# Designing a minibinder against a Planctomycetaceae tetratricopeptide repeat protein

The target is a tetratricopeptide repeat protein from Planctomycetaceae, or possibly one domain of it.

Target sequence: MLENVSPKVVHKLMAAEGYLELGMPIQALEALSTVEEAGPLEAMRLFLIGESYLRQERYHEAIEPLHQAARLFPVMESRKAWSSLSECFRLGGYHELAEVALLTAEAVEEIESSCEVLRAPREEFPRWEWMQVSSRMSGSVGSNWRDLPRIPR

Starting binder sequence: MKQIFPINVYAEDAEEEKEKIEKAAEEMNANYVLRDITPKQAEEAQKYGLTSGDVKVNNADESGKVIRVLIQTDGEISEEEFLEKFKKALEEA

Folding the sequences together gives this model.
């Protein structure tokens, strides 16, 4: 359950996620740089920062945010952070560390696969209570403090 | 801050030790995952800060099996305090 989460923070994280899906990691990182207090969303903020660096092929810069994110998620929601960290290590030439992170992600995935109640396809970003928050944000229209960012032209 | 603590557990009998780790984690009311890794992988993880600590069971040497434990309790706890509690819980398991 997300408590005391600013709509501004949610809006910015959603925008950054959207920028990454559009292949615009520089814009994602710019949006993320304006996030001040993420509270319970800190793991997601760090993950998106790390993903932004990773997509820019800035592997060494991605390692710290991704590792911090991987440790802040609930352990059952940490798979994608460990997977992305593994990719950073691999592409940065740290092959043993890449294997450690990959094996960690696989251990989490094995637990996820054994859960018959929730079988979801692999996702690019960690699953968390994002859907409930997005639903609340989609109801905001014409509010200055709730306007969603637009894709720059 | 509520965190995952990655710990390298060195044990001569990895399967027996995994059962003890699971019991210890349950006594701590912690969520966890386990994975076998090689001694070289454990060394690299320690060297580059991917571990919160190491535990050597019954003076197991570094040539034995290593279990990477990701473990997470409710509430805030330091790495030093968590490692101490985990070692004690493991000894009692």
């Amino acid at each position: 359950m997300l408590e005391n989460v600013s709509p501004k923070v949610v809006h910015k994280l959603m925008a950054a996620e959207g920028y990454l899906e559009l292949g615009m990691p520089i814009q994602a990182l710019e949006a993320l740089s304006t996030v001040e207090e993420a509270g319970p969303l800190e793991a997601m903020r760090l993950f998106l920062i790390g993903e932004s660096y990773l997509r820019q092929e800035r592997y060494h810069e991605a390692i710290e945010p991704l590792h911090q994110a991987a440790r802040l998620f609930p352990v059952m929601e940490s798979r994608k952070a460990w997977s992305s960290l593994s990719e950073c290590f691999r592409l940065g030439g740290y092959h043993e560390l890449a294997e450690v992170a990959l094996l960690t992600a696989e251990a989490v995935e094995e637990i996820e696969s054994s859960c018959e109640v929730l079988r979801a396809p692999r996702e690019e970003f960690p699953r968390w209570e994002w859907m409930q928050v997005s639903s609340r944000m989609s109801g905001s229209v014409g509010s200055n403090w709730r306007d969603l960012p637009r894709i720059p032209r | 801050m509520k965190q995952i603590f990655p710990i390298n557990v060195y044990a001569e009998d990895a399967e027996e030790e995994k059962e003890k780790i699971e019991k210890a984690a349950e006594e701590m009311n912690a969520n966890y995952v386990l994975r076998d890794i090689t001694p070289k992988q454990a060394e690299e993880a320690q060297k580059y800060g991917l571990t919160s600590g190491d535990v050597k069971v019954n003076n197991a040497d570094e040539s034995g099996k290593v279990i990477r434990v990701l473990i997470q309790t409710d509430g805030e706890i330091s790495e030093e305090e968590f490692l101490e509690k985990f070692k004690k819980a493991l000894e009692e398991a």

All structures and binding outcomes described here are computed, not measured.

## Round 1: I4M/F5W

The binder changes I4M/F5W leave predicted binding about level with the start, which remains the working design. Methionine packs against target R71 and V75 as isoleucine does, and position 5 only grazes R71 with either ring. As the pose shifts, the binder loses a backbone pairing with target R71 and the hydrogen bonds from its own Q72, at no evident net cost.

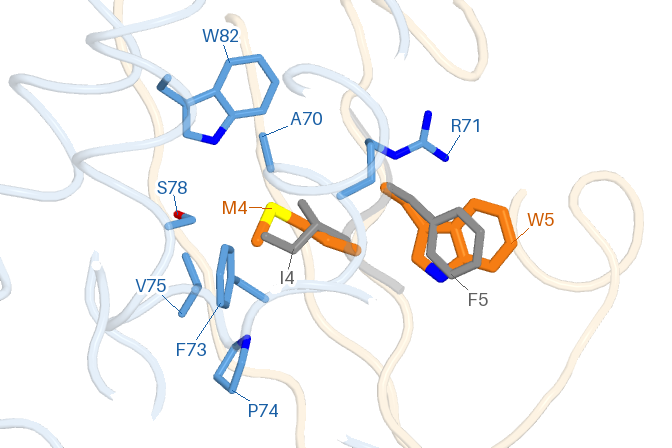
I4M/F5W near target R71, F73 and V75, with old side chains in gray, new ones in orange and target residues in blue. Here and below, any dashes link polar atoms that lie close in one sampled model; a bond that most other predictions lack is treated as absent in the text.

## Round 2: F5M/R35L/I37E/Y48F

F5M/R35L/I37E/Y48F gives a predicted loss. Binder R35 forms a salt bridge with target E110, hydrogen-bonds to the backbone of L103 and lies along that helix, whereas leucine keeps only the packing on L103. Binder F48 reaches beyond target L97 to I63, F89 and Y94. This wider packing may fail to repay the lost polar contacts, which include binder hydrogen bonds to target R71 and T104.

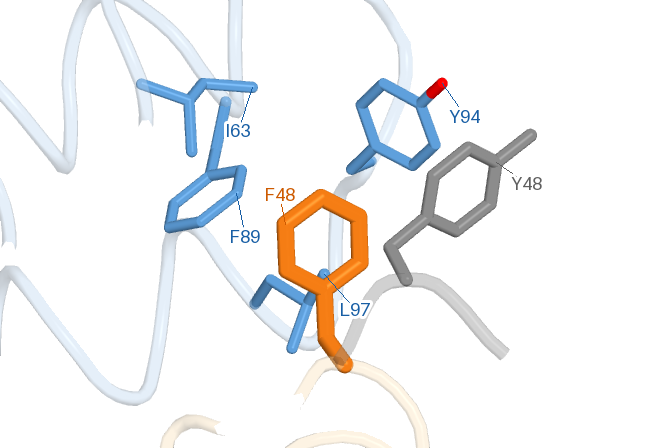
Y48F among target I63, F89, Y94 and L97.

## Round 3: E44W/R68M

With E44W/R68M, the modelled interface deteriorates sharply. In the working design, binder E44 rests against target E96, while binder R68 packs against target V100 and hydrogen-bonds to T104. The variant cannot be placed reliably on the target. Methionine lacks arginine's hydrogen-bond donors and tryptophan needs far more room than glutamate, so either change could be responsible.

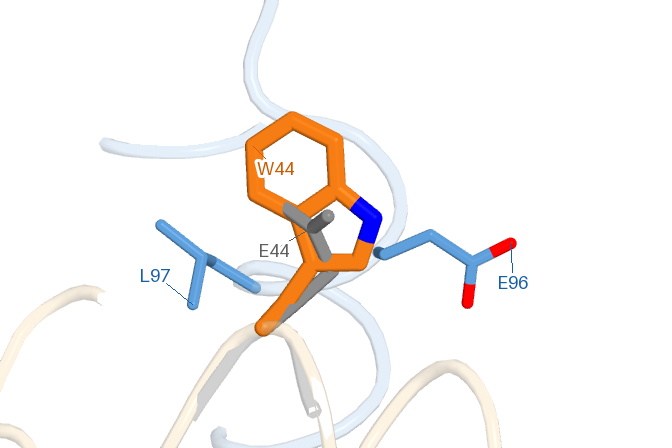
E44W beside target E96 and L97, overlaid on the working design's pose.

## Round 4: F5P/Q41V/A45K/Q72M

F5P/Q41V/A45K/Q72M is computed to be strongly unfavorable, and no dependable binding mode emerges. Beforehand, binder Q41 and A45 lie near target V100, and binder Q72 hydrogen-bonds to the backbone of target F73 and V75. Proline could distort the binder's first strand, and lysine brings a long, charged chain toward a nonpolar patch, but the individual effects cannot be separated.

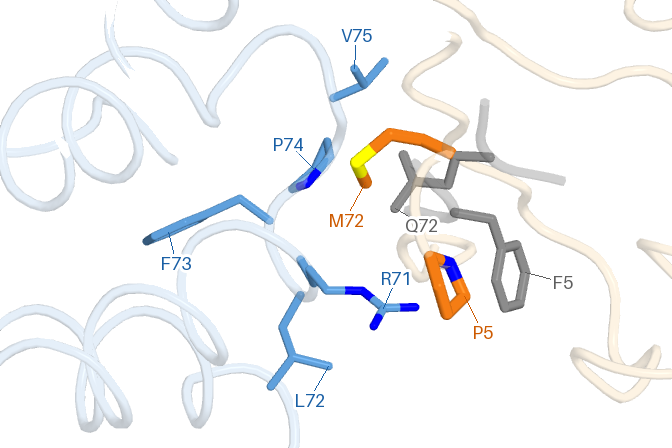
Q72M and F5P near target R71 through V75, overlaid on the working design's pose.

## Round 5: L34E/K40F

The L34E/K40F variant is expected to be a much weaker binder. Its position on the target is uncertain, although the original contacts are modest: binder L34 brushes target A107, and binder K40 lies against target E96. These contacts hardly explain so large a loss. One possibility is that making the binder more negative suits it poorly to a surface bearing target E96, E99 and E110.

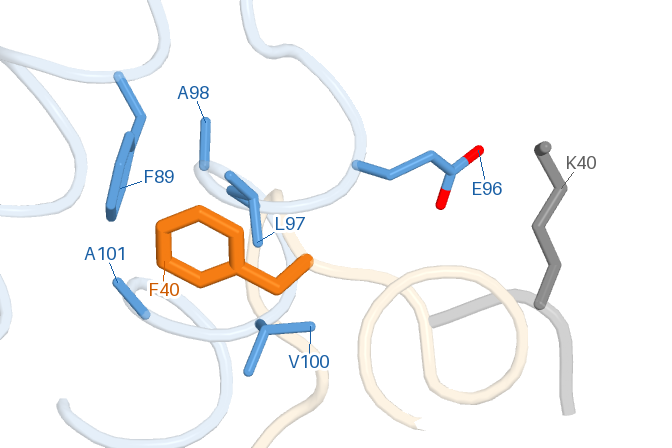
K40F near target E96, L97 and V100, overlaid on the working design's pose.

## Round 6: K2R/E79L

K2R/E79L brings a predicted gain and becomes the working design. Binder position 2 stays peripheral, with arginine lightly touching target R71 and L72. Leucine at 79 gives up a salt bridge to target R71 and makes no lasting contact in its place, while binder R35 loses its hydrogen bond to target L103. The contacts do not account for the gain, and neither change can be credited alone.

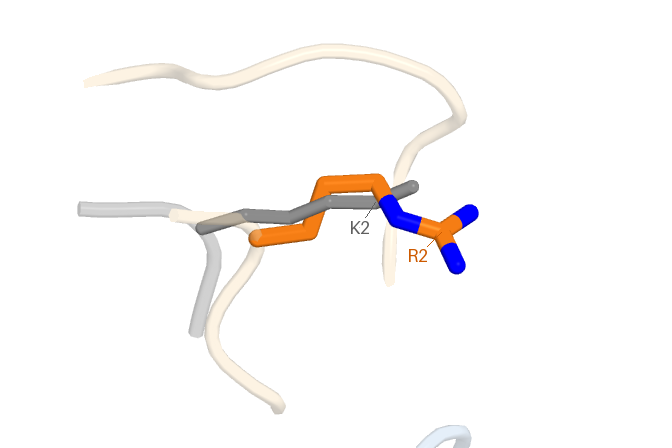
K2R, with no target residue near enough to be drawn.

## Round 7: Q3Y/I4D/R35I/Q41W

Q3Y/I4D/R35I/Q41W is far inferior by the score to the new working design, and it yields no trustworthy pose. Several contact sites are altered together: binder Q3 and I4 hydrogen-bond to target R71, binder R35 pairs with target E110, and binder Q41 covers target V100. Aspartate is probably a poor partner for the nonpolar target V75, and isoleucine cannot preserve a salt bridge.

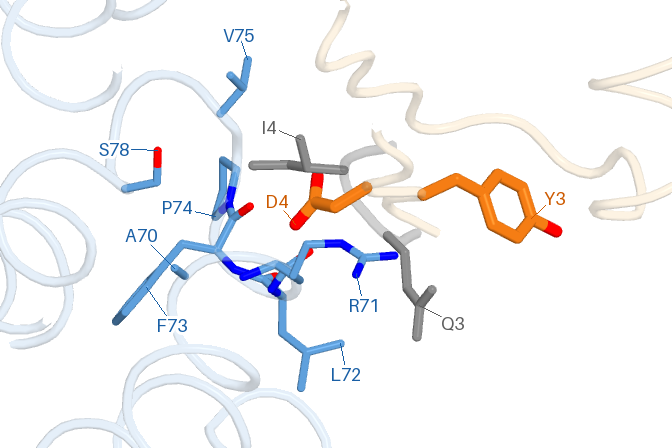
I4D and Q3Y near target R71, L72 and V75, overlaid on the working design's pose.

## Round 8: R2Y/Q41W

A large predicted loss follows R2Y/Q41W, again without a well-defined complex. Binder R2 has only glancing contact with the target, whereas Q41 sits directly against target V100. Poor accommodation of tryptophan against that helix is therefore the more natural inference, though the tyrosine may also contribute.

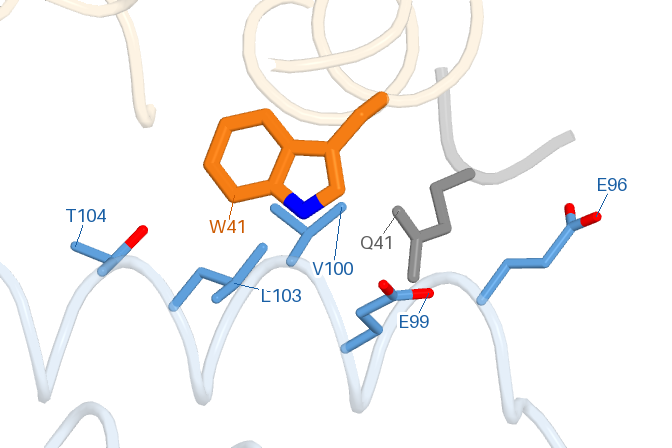
Q41W with target E96, E99, V100, L103 and T104.

## Round 9: Q41T/A45Q

Q41T/A45Q is computed to be highly unfavorable and leaves the binder's placement unresolved. These positions lie one turn apart on the binder's second helix, facing target V100. Threonine shortens the reach of one and branches close to the backbone, while glutamine adds polar bulk at the other. The fit may depend on having the long side chain at 41 and the small one at 45.

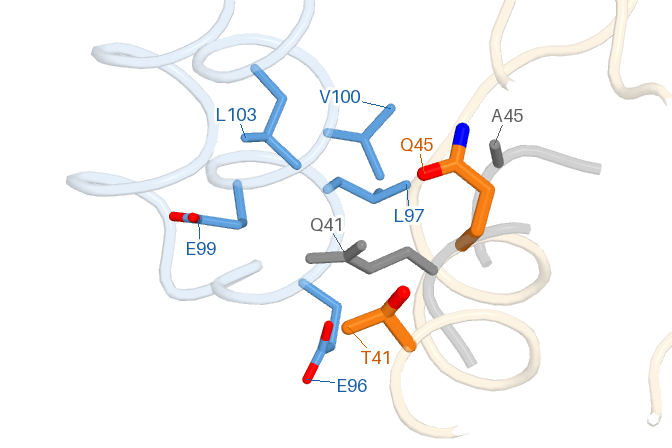
Q41T/A45Q facing target E96, L97 and V100, overlaid on the working design's pose.

## Round 10: R2K/N29G/L70H/Q72M

With R2K/N29G/L70H/Q72M, the modelled interface improves, and this variant becomes the working design. Binder L70 packs against target V75, W82 and T104; histidine instead lies against L103, T104 and A107 and hydrogen-bonds to T104. Methionine at binder position 72 exchanges glutamine's hydrogen bonds to the target backbone for nonpolar contact with target V75, M76 and I111. The restored binder K2 only skims the target, and G29 makes no sustained contact.

The pose shifts as well. Binder I4 loses its backbone hydrogen bonds to target R71, but binder N31 and V33 gain packing on target I111 and E110, respectively, and binder Q41 hydrogen-bonds to target E96. H70 and M72 are plausible contributors, although neither is tested alone and Q72M is also part of the unfavorable set in round 4.

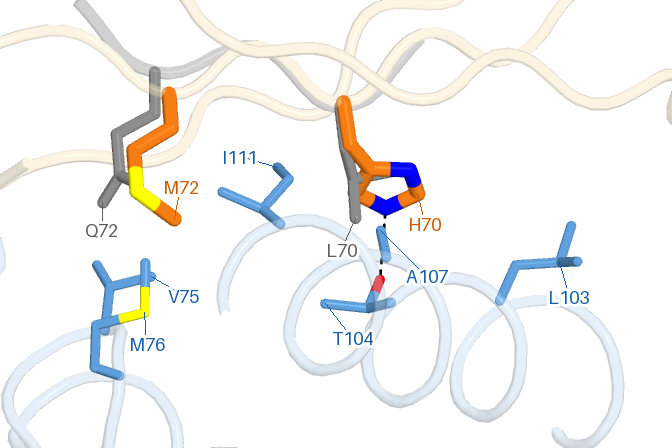
L70H and Q72M with target V75, M76, L103, T104, A107 and I111.

## Round 11: V33D/Y48R

V33D/Y48R is expected to make a far weaker binder than the updated working design. Binder V33 packs against target A107, E110 and I111, but in the shifted pose aspartate hydrogen-bonds to target Y19 instead. Arginine at 48 keeps none of tyrosine's contacts with target L97, P149 and I151, and binder R35 loses its salt bridge. Both changes put charge on largely nonpolar surfaces, a likely source of the loss.

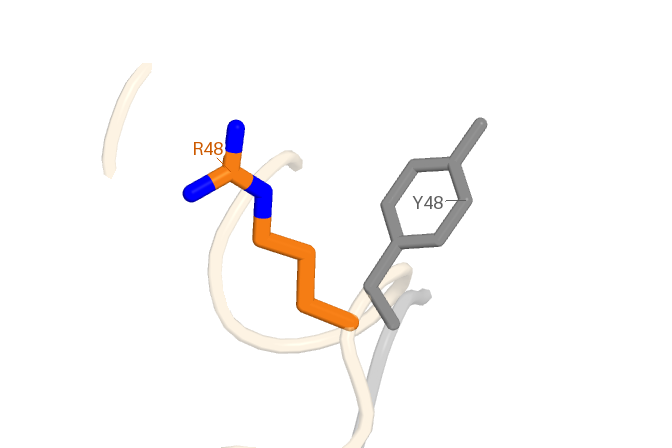
Y48R, with no target residue within drawing distance.

## Round 12: E44D/A45V/Y48F/G49S

E44D/A45V/Y48F/G49S produces a large predicted loss, with no reliable pose. In the working design, this binder segment runs across target E96, L97, V100, P149 and I151, and the backbone of binder G49 hydrogen-bonds to target R71. Each change looks conservative, but valine may crowd V100, and serine may disfavor a loop shape that glycine allows.

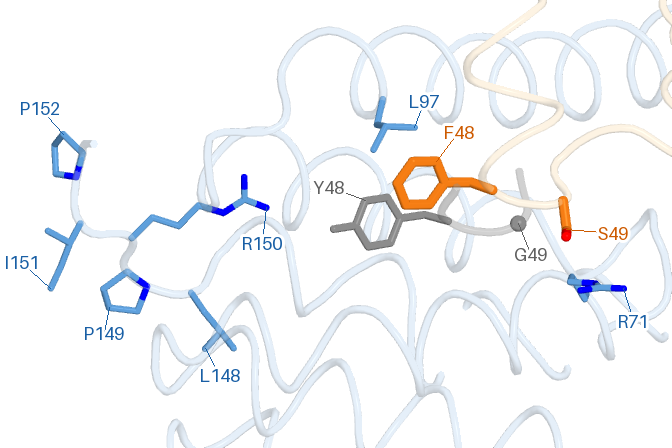
Y48F and G49S with target R71, L97 and L148 through P152.

## Round 13: R35K/E44R

By the score, R35K/E44R is greatly inferior. Lysine at binder position 35 still touches target E110 but loses the salt bridge and the packing on L103. Arginine at 44 leaves target E96 and L97 to form salt bridges with E99 and E106 in a different pose. The new charge pairs apparently do not compensate for the arrangement they replace.

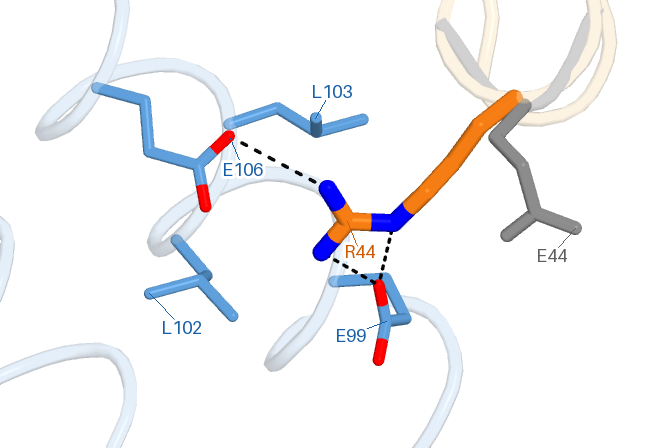
E44R with target E99, L102, L103 and E106.

## Round 14: I4Q/Y32D/R68Y/E76K

The modelled interface deteriorates severely with I4Q/Y32D/R68Y/E76K, and the binder has no clear placement. Before the changes, binder I4 packs against target V75 and binder R68 against target V100, while binder Y32 and E76 make little or no contact. Disturbing either packing site could matter, as could placing aspartate, a poor strand former, in the second strand.

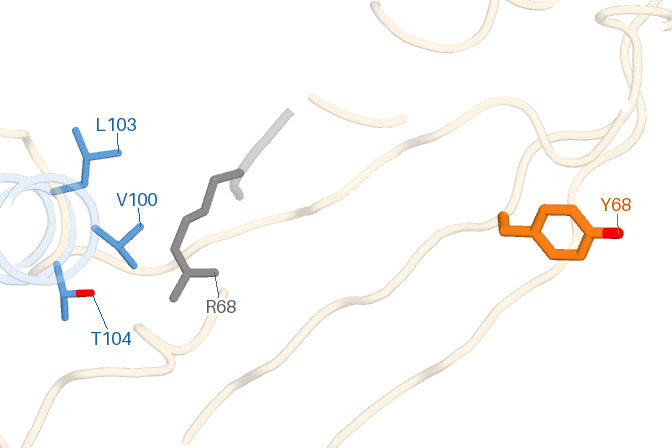
R68Y near target V100, L103 and T104, overlaid on the working design's pose.

## Round 15: K2L/A25L/E26K/T73L

K2L/A25L/E26K/T73L is computed to be roughly neutral and is not carried forward. Binder L2 packs against target V75 and pairs with its backbone, while the other changed residues make no persistent contact. As the pose shifts, the binder's N terminus gains further contacts, but binder N31, Y48 and H70 each lose packing. These gains and losses may offset one another.

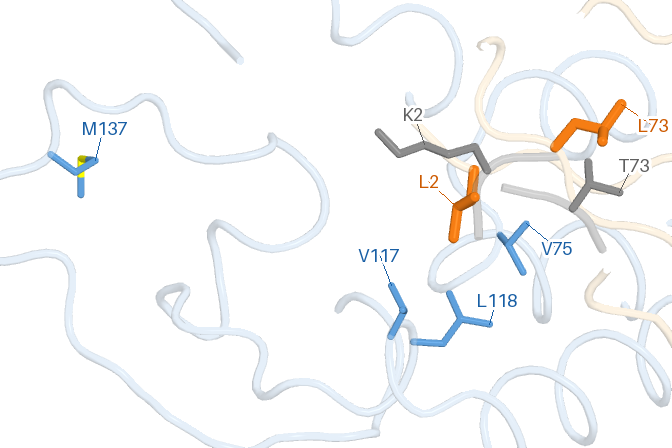
K2L and T73L with target V75, V117, L118 and M137.

## Round 16: M28Y/E44L

Predicted binding is essentially unchanged by M28Y/E44L, so the working design stands. Binder position 28 stays out of contact, and leucine at 44 packs against target E96 and L97 just as glutamate does. This suggests that a negative charge is dispensable there. In the shifted pose, binder Y48 trades target P149 and I151 for N144 and W145.

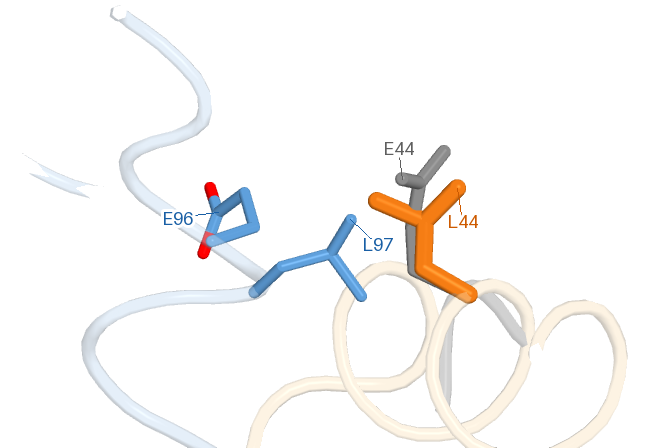
E44L beside target E96 and L97.

## Round 17: V33A/A45M

V33A/A45M results in a steep predicted loss, and no convincing complex is obtained. Alanine at binder position 33 removes the branches that reach target A107, E110 and I111. Methionine at 45 adds bulk where alanine already meets target V100. One site may be underfilled and the other overfilled, though either defect might suffice.

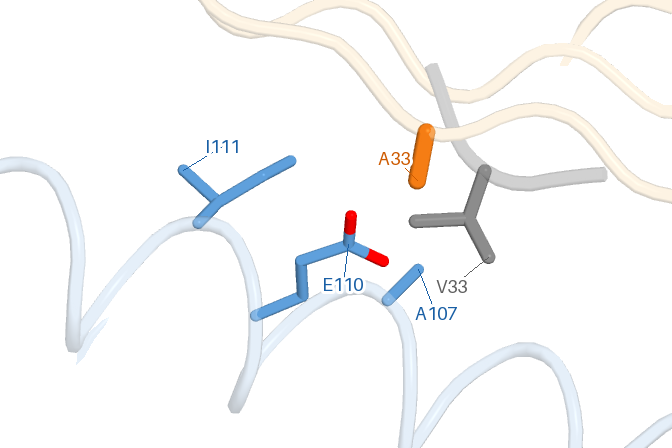
V33A with target A107, E110 and I111.

## Round 18: T38Y/E44R

The T38Y/E44R variant is expected to be a much weaker binder. Tyrosine at 38 loses threonine's light touch on target E96, while arginine at 44 forms a salt bridge with that residue. Meanwhile, binder K40 loses its packing on E96, binder Q41 loses its hydrogen bond to it, and binder Y48 leaves target P149. The arginine may be competing with its own neighbors for the same partner.

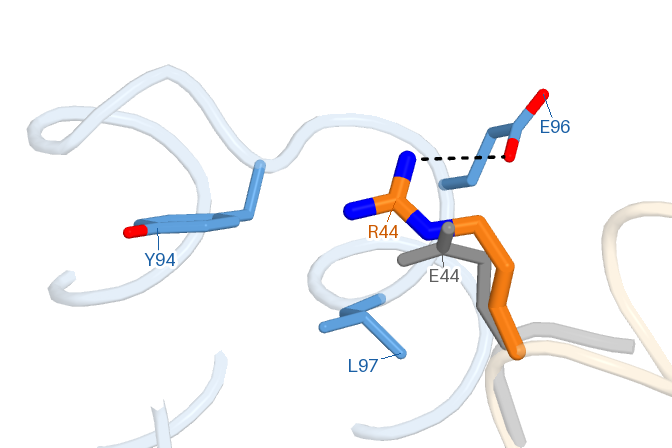
E44R with target Y94, E96 and L97.

## What the predictions favor

The best design of the series is the one from round 10. It differs from the start by N29G/L70H/Q72M/E79L, is far superior to it by the score, and has a confidently modelled interface.

Final binder sequence: MKQIFPINVYAEDAEEEKEKIEKAAEEMGANYVLRDITPKQAEEAQKYGLTSGDVKVNNADESGKVIRVHIMTDGEISLEEFLEKFKKALEEA

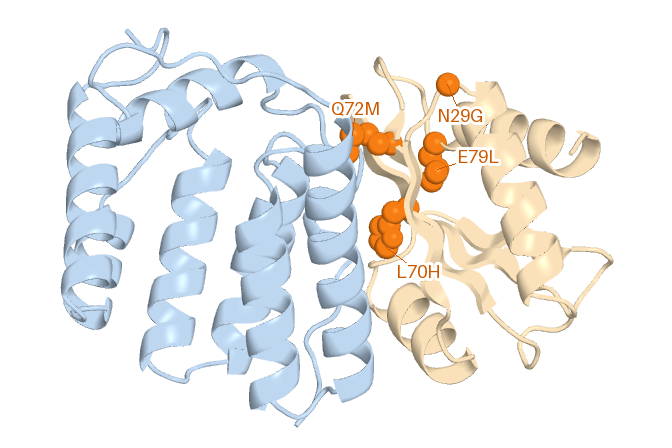
The final complex, with the target in pale blue, the binder in pale orange and side chains that differ from the start as orange spheres.

The predictions favor a binder that covers the target helix from E96 to I111 and reaches the loop at V75 and M76. Because the changes come in groups, the preference at each position is an inference.

On the binder's strands, the favored pattern is nonpolar side chains at 4 and 72 for that loop, valine at 33 against target A107 and I111, and arginine at 35 to lie across target L103 and pair with E110. Binder R68 covers target V100, and histidine at 70 offers target T104 both packing and a hydrogen bond.

On the binder's second helix and the following loop, the predictions favor K40 and Q41 against target E96, a small alanine at 45 against V100, and tyrosine at 48 against L97. Binder G49 and L50 extend the interface to target R71 and H67. Position 44 accepts glutamate or leucine.

The changes to avoid are those that recur in predicted losses: replacing binder V33, R35, Q41, Y48 or R68, enlarging A45, making position 4 polar, or placing arginine at 44. On this target, a new salt bridge is not enough for a predicted gain when the surrounding contacts are lost.